# Mutations at the interface between a nanobody and a VOC family protein

The site on this target, a VOC family protein from Gammaproteobacteria, posed a problem of mixed chemistry. Its loops presented prolines, aliphatic side chains and open backbone groups, with charged residues nearby. A binder had to cover nonpolar surface without leaving buried polar groups unpaired. Every structure and outcome described here was computed, and none was measured.

Target sequence: MKAGIHYAFHHFGIPLQDGTPEGSFSEKAGMYTADNPGKFRVQWHRFTHDSPLHPLLKTVPHVAFKVNSLSAAIEGEEIILGPYEPIDGYRVAVINDAGVPIELIENDIVR

Starting nanobody (VHH) sequence: QVQLVESGGGLVQPGRSLRLSCAASGYTISFQPMAWYRQAPGKQRELVASINFDGSTNYADSVKGRFTISRDNGKNTVYLQMNSLKPEDTAVYYCNVYISEYWGQGTQVTVSS

Residues are numbered sequentially along each chain, not by an antibody scheme. At the start, the binder's CDR3 loop formed backbone hydrogen bonds with target Gly82 and Pro83, CDR2 lay against target Pro52 to Pro55, and CDR1 touched both regions.

Design 1. Tyrosine 27 to methionine, proline 33 to alanine, phenylalanine 53 to tyrosine and isoleucine 99 to methionine together raised predicted affinity over the start. Met27 settled against target Ile79, which tyrosine had only grazed, and Ala33 stayed on target Pro52. Tyr53 kept target Pro55, left Leu53 and His54, and hydrogen-bonded to Lys58. Met99 added target Ala29 and Leu53 to its contacts with Lys28, Leu81 and Tyr84. Flexible methionines may have fitted the nonpolar surface better, although no mutation was isolated. All four were carried forward.

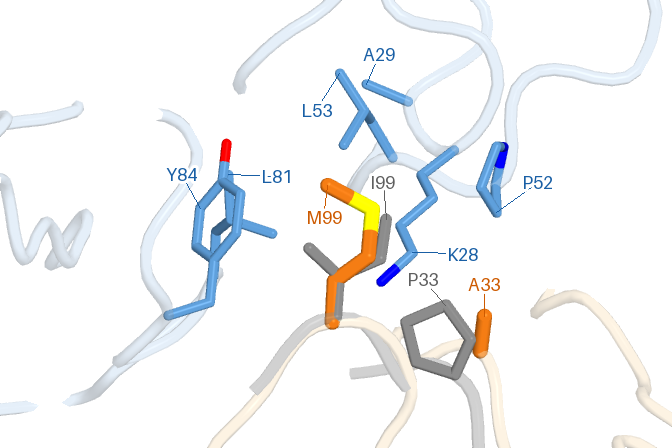
Isoleucine 99 to methionine and proline 33 to alanine near target Lys28, Pro52, Leu81 and Tyr84, with old side chains gray, new ones orange and target residues blue. In every panel, a dashed line is a polar contact in that particular model; the text counts only contacts that most of the models share.

Design 2. With tyrosine 53 to leucine, methionine 99 to valine, glutamate 101 to lysine and tyrosine 102 to tryptophan, predicted affinity fell far below that of design 1. The binder could not be placed reliably. Glu101 had formed a salt bridge with target Arg91, so charge repulsion from lysine was one possible cause among several.

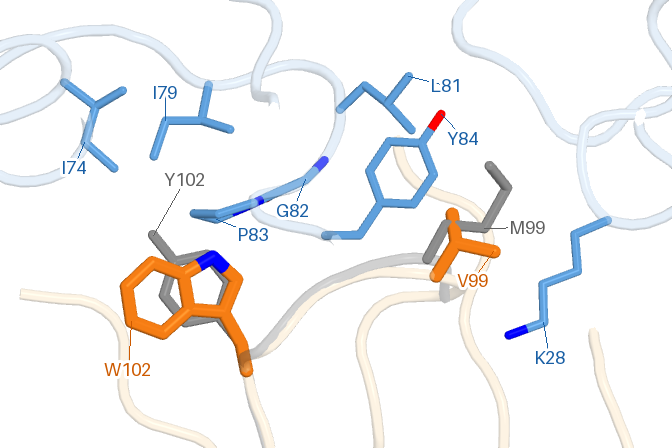
Methionine 99 to valine and tyrosine 102 to tryptophan, overlaid on the earlier pose near target Ile79, Leu81 and Pro83.

Design 3. Phenylalanine 31 to serine was expected to give a weaker binder than design 1. The ring had rested on target His54 and Pro55, whereas serine hydrogen-bonded to His54 and no longer reached Pro55. The new bond apparently did not make up for the ring.

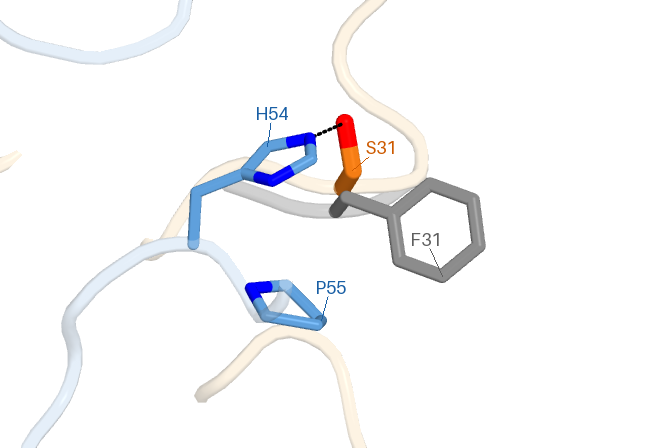
Phenylalanine 31 to serine beside target His54 and Pro55.

Design 4. Tyrosine 53 to histidine with tyrosine 98 to lysine was far inferior to design 1 by the score. The binding geometry was uncertain. Tyr53 had contacted target Pro55 and Lys58, and Tyr98 target Pro52, so the more polar replacements may have suited these prolines poorly.

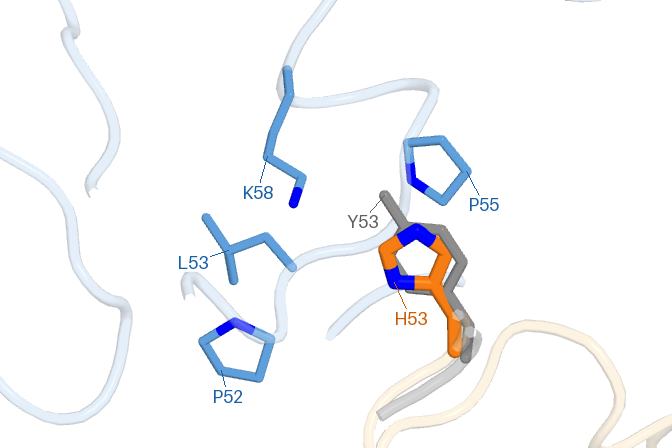
Tyrosine 53 to histidine, overlaid on the earlier pose near target Pro55 and Lys58.

Design 5. Tyrosine 53 to leucine alone lowered predicted affinity sharply from design 1. No dependable arrangement of the complex emerged. Leucine has neither a flat ring to lay against target Pro55 nor a hydroxyl for Lys58, and either loss could have mattered. This mutation might also have sufficed to cause the fall in design 2.

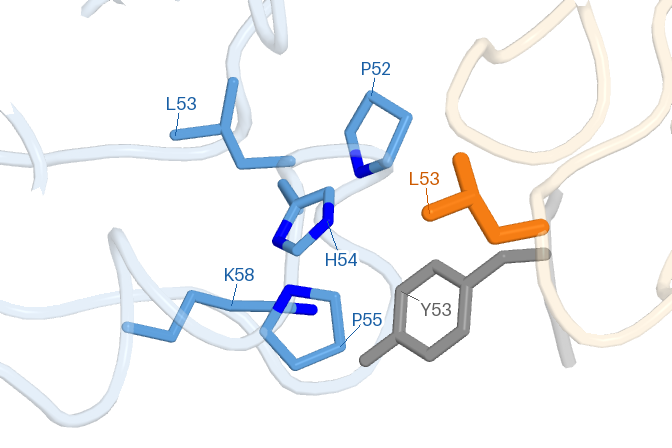
Tyrosine 53 to leucine near target Pro52, Pro55 and Lys58.

Design 6. After serine 100 to glutamine, predicted affinity was much lower than for design 1. The binder's position was unresolved. Ser100 had sat against target Gly82, between the binder residues that hydrogen-bonded to the target backbone, where a longer side chain probably lacked room.

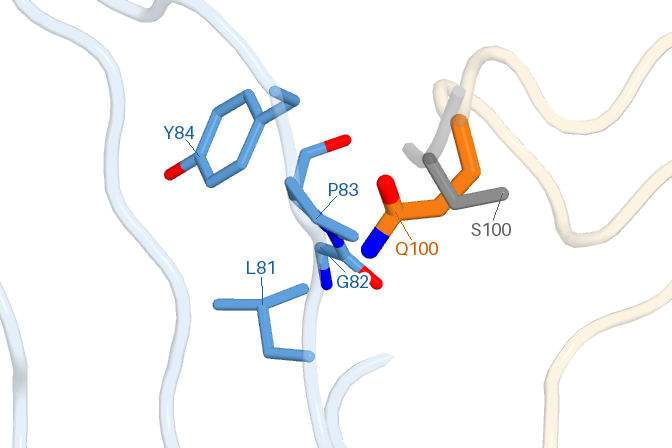
Serine 100 to glutamine, overlaid on the earlier pose near target Gly82 and Pro83.

Design 7. Glutamine 32 to leucine was expected to make a stronger binder than design 1. Glutamine had hydrogen-bonded to the backbone of target Ile79, while leucine lay against Ile80. Binder Tyr53 also lost its contact with target Lys58. Burying aliphatic surface was plausibly worth more than a hydrogen bond that water could also supply. This became the best design so far.

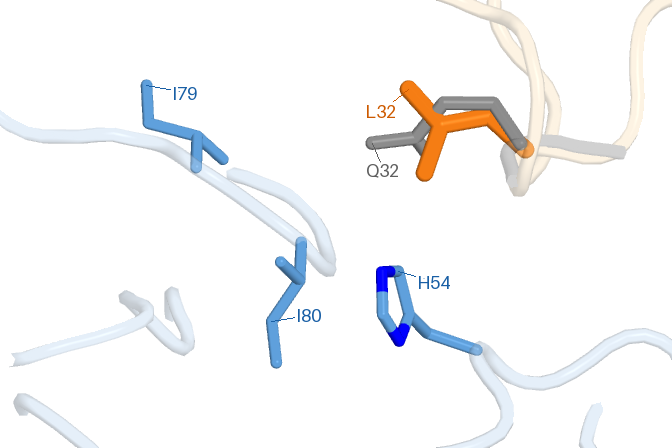
Glutamine 32 to leucine beside target Ile79 and Ile80.

Design 8. Phenylalanine 31 to proline, tyrosine 98 to serine, serine 100 to glycine and tyrosine 102 to arginine sent predicted affinity far below that of design 7. The new contacts could not be assigned. Aromatic rings that had covered target Pro52, Pro55, Ile79 and Pro83 were gone, and proline and glycine may also have altered the loops.

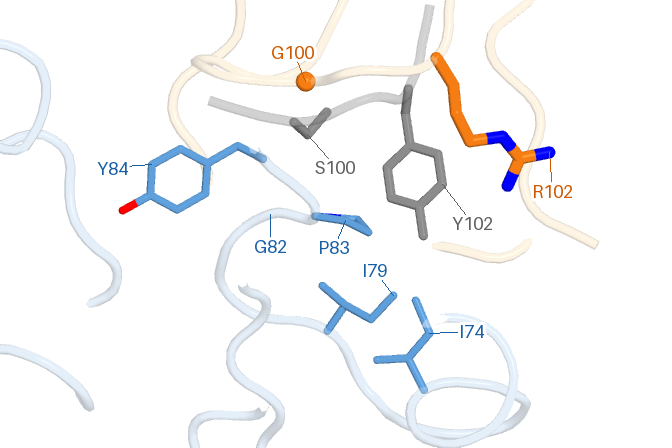
Tyrosine 102 to arginine and serine 100 to glycine, overlaid on the earlier pose near target Ile79, Gly82 and Pro83.

Design 9. Alanine 33 to leucine with tyrosine 53 to leucine was far inferior to design 7 by the score. Leu33 still touched target Pro52, and Leu53 touched Pro52 as well as Pro55, but binder Leu32 lost target Ile80. Extra bulk at 33 may have displaced CDR1, although leucine at 53 had already been costly alone.

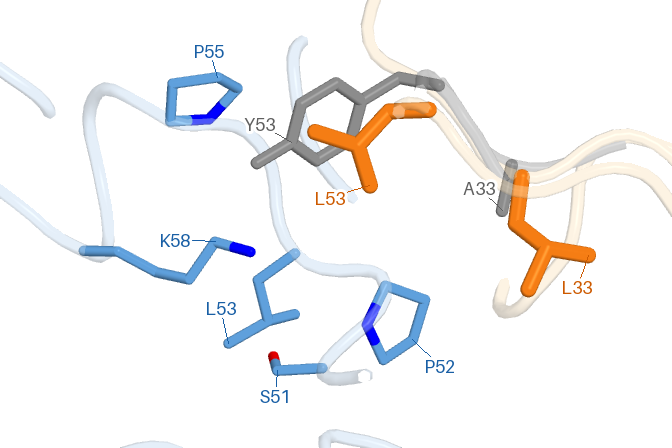
Tyrosine 53 to leucine and alanine 33 to leucine near target Pro52 and Pro55.

Design 10. Phenylalanine 31 to serine, leucine 32 to isoleucine, asparagine 52 to tyrosine and tyrosine 53 to phenylalanine gave much lower predicted affinity than design 7. Ser31 only skimmed target His54 and Pro55, while the other positions kept target Ile80, Pro52 and Pro55, respectively. Serine had been unfavorable before, but the contacts did not explain so large a fall.

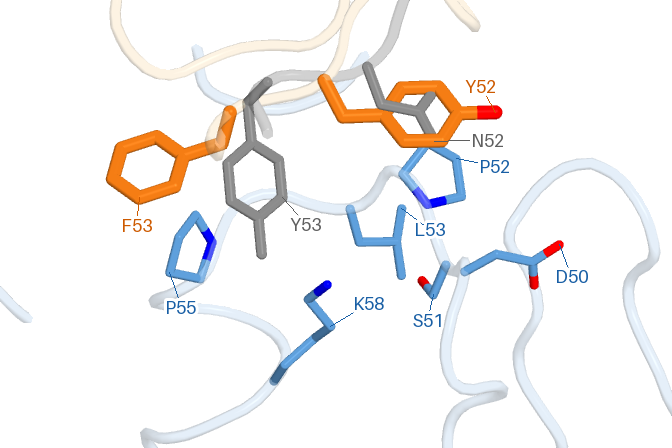
Tyrosine 53 to phenylalanine and asparagine 52 to tyrosine near target Asp50, Pro52 and Pro55.

Design 11. Phenylalanine 31 to leucine, methionine 99 to tryptophan, serine 100 to alanine and tyrosine 102 to aspartate were expected to yield a far weaker binder than design 7. The modelled complex was unreliable. Tryptophan may have been too large for the space among target Lys28, Ala29, Leu81 and Tyr84, and aspartate too polar for Ile79 and Pro83.

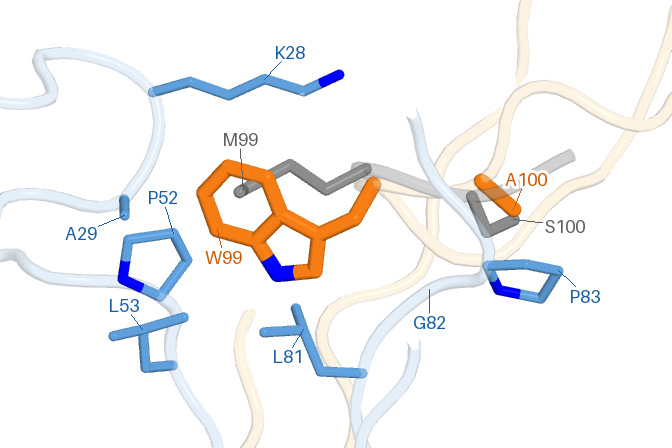
Methionine 99 to tryptophan and serine 100 to alanine near target Lys28, Ala29, Leu81 and Gly82.

Design 12. With methionine 27 to glutamate, asparagine 52 to valine, tyrosine 53 to methionine and serine 100 to glutamine, predicted affinity fell steeply from design 7. No clear binding mode remained. The set repeated the unfavorable Gln100, removed the ring from target Pro55 and put a charge where methionine had met target Ile79.

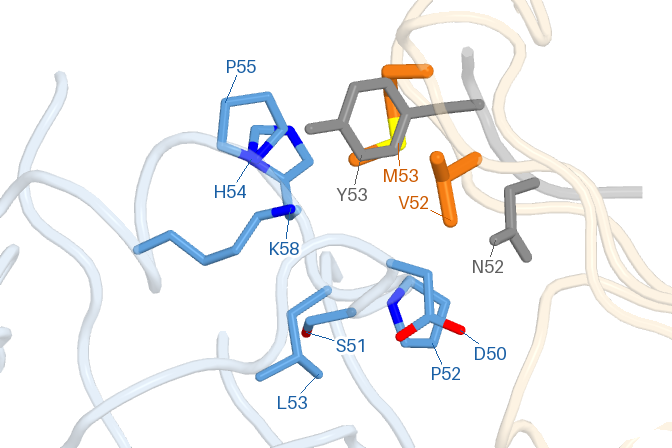
Tyrosine 53 to methionine and asparagine 52 to valine near target Asp50, Pro52 and Pro55.

Design 13. Phenylalanine 31 to aspartate left predicted affinity about unchanged, and design 7 remained the best design so far. Aspartate kept target His54 but lost Pro55, while binder Tyr53 regained target Lys58. Contact between position 31 and Pro55 thus seemed dispensable here, so its loss alone was an incomplete explanation for design 3.

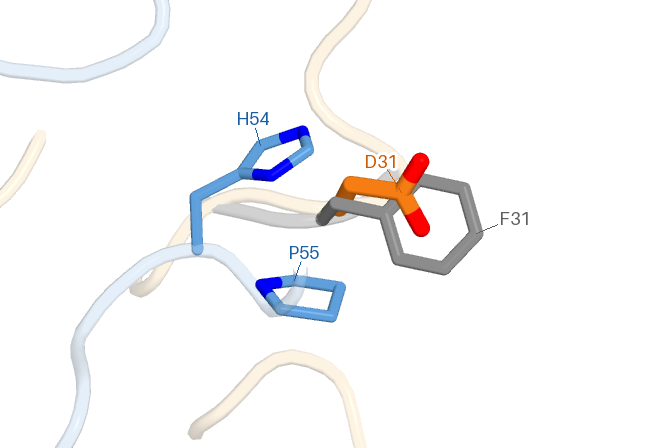
Phenylalanine 31 to aspartate beside target His54 and Pro55.

Design 14. Methionine 27 to tyrosine, phenylalanine 31 to leucine, asparagine 52 to threonine and glutamate 101 to aspartate were together inferior to design 7 by the score. Tyr27 kept target Ile79 and added a hydrogen bond to the Gly82 backbone. Leu31 retained target His54 and Pro55, and Asp101 preserved the salt bridge to target Arg91. Thr52, however, lost steady contact with target Pro52, a possible but untested cause.

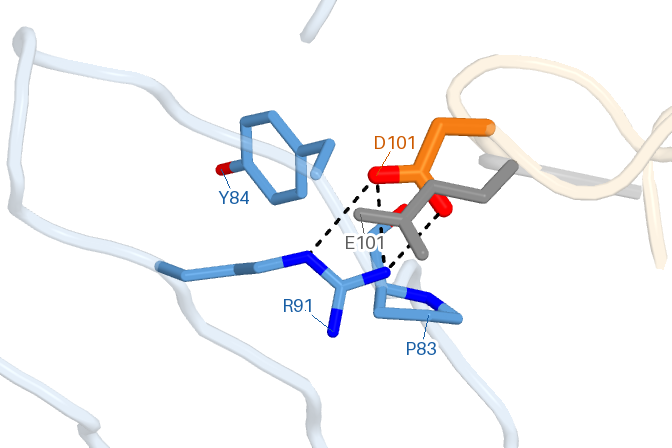
Glutamate 101 to aspartate near target Pro83, Tyr84 and Arg91.

Design 15. Phenylalanine 31 to proline, tyrosine 53 to aspartate, serine 100 to aspartate and tyrosine 102 to phenylalanine lowered predicted affinity greatly from design 7. The binder's placement was doubtful. Carboxylates at the positions that had met target Pro55 and Gly82 would probably have been costly to bury.

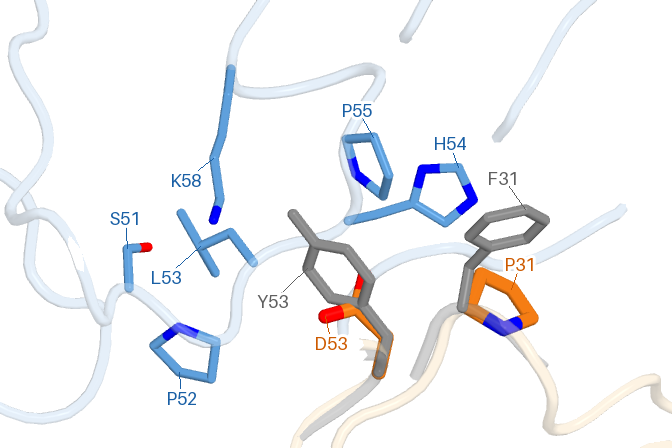
Tyrosine 53 to aspartate and phenylalanine 31 to proline, overlaid on the earlier pose near target His54, Pro55 and Lys58.

Design 16. With phenylalanine 31 to leucine and methionine 99 to leucine, predicted affinity rose above that of design 7. Leu31 kept target His54 and Pro55. Leu99 kept target Lys28, Ala29, Leu81 and Tyr84, along with the backbone hydrogen bond to Gly82. These unchanged contacts did not explain the gain, though leucine at 99 may have filled the same space with less flexibility to lose. Both mutations were carried forward.

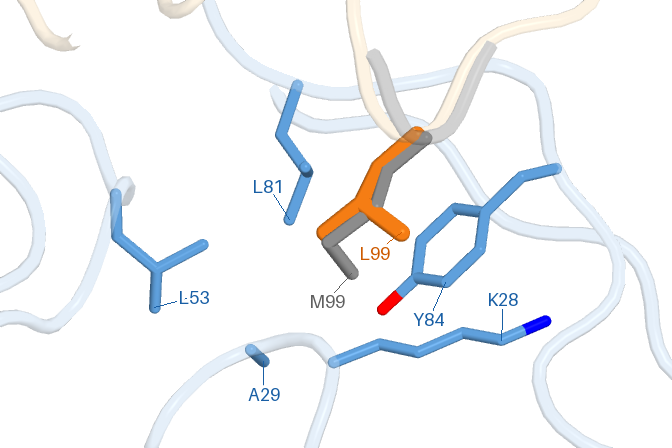
Methionine 99 to leucine among target Lys28, Ala29, Leu81 and Tyr84.

Design 17. Tyrosine 53 to asparagine, leucine 99 to arginine, glutamate 101 to glutamine and tyrosine 102 to asparagine were expected to give a much weaker binder than design 16. The interface could not be modelled with confidence. Likely causes included a charge in the largely nonpolar space at 99, the missing aromatic rings and loss of the salt bridge to target Arg91.

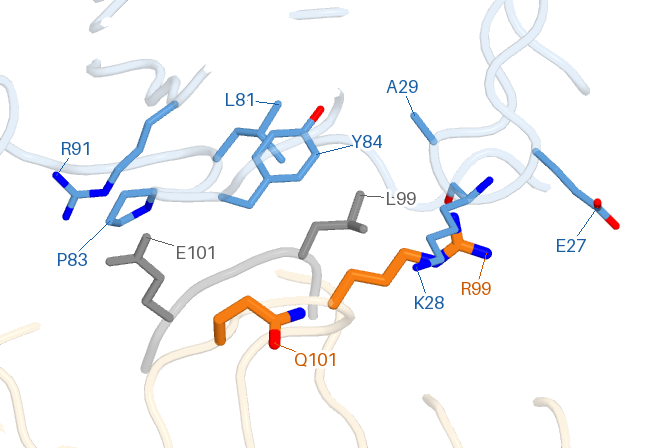
Leucine 99 to arginine and glutamate 101 to glutamine, overlaid on the earlier pose near target Lys28, Tyr84 and Arg91.

Design 16 was the best overall, with a confidently modelled interface and far higher predicted affinity than the start. It differed from the start at Met27, Leu31, Leu32, Ala33, Tyr53 and Leu99.

Final sequence: QVQLVESGGGLVQPGRSLRLSCAASGMTISLLAMAWYRQAPGKQRELVASINYDGSTNYADSVKGRFTISRDNGKNTVYLQMNSLKPEDTAVYYCNVYLSEYWGQGTQVTVSS

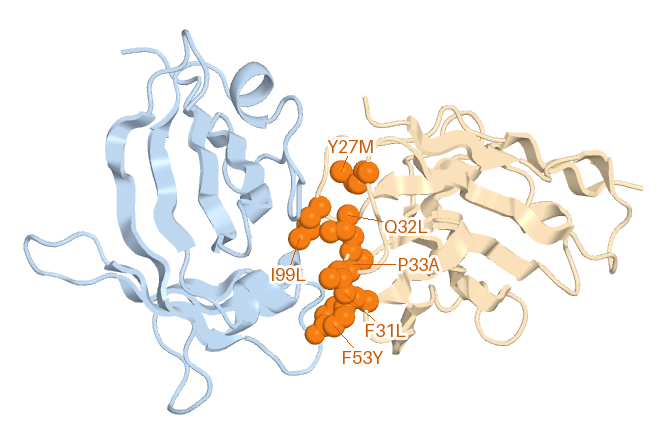
The whole final complex, with the target pale blue, the binder pale orange and side chains that differ from the start as orange spheres.

The predictions favored a binder whose CDR3 backbone paired with target Gly82 and Pro83. Along that loop they favored a medium-sized nonpolar residue at 99 against target Leu81 and Tyr84, and a small serine at 100. The best designs also kept an acid at 101 facing target Arg91 and tyrosines at 98 and 102 over target Pro52 and Pro83, although these were never varied alone.

Elsewhere, the predictions favored tyrosine at 53 on target Pro55 and leucine at 32 on target Ile80. Met27 on target Ile79, and Ala33 and Asn52 on target Pro52, had less direct support. Position 31 was more tolerant, accepting leucine, phenylalanine or aspartate, but faring worse with serine. The clearest mutations to avoid were leucine at 53 and glutamine at 100, and the combined mutations also argued against placing charges on the nonpolar contacts.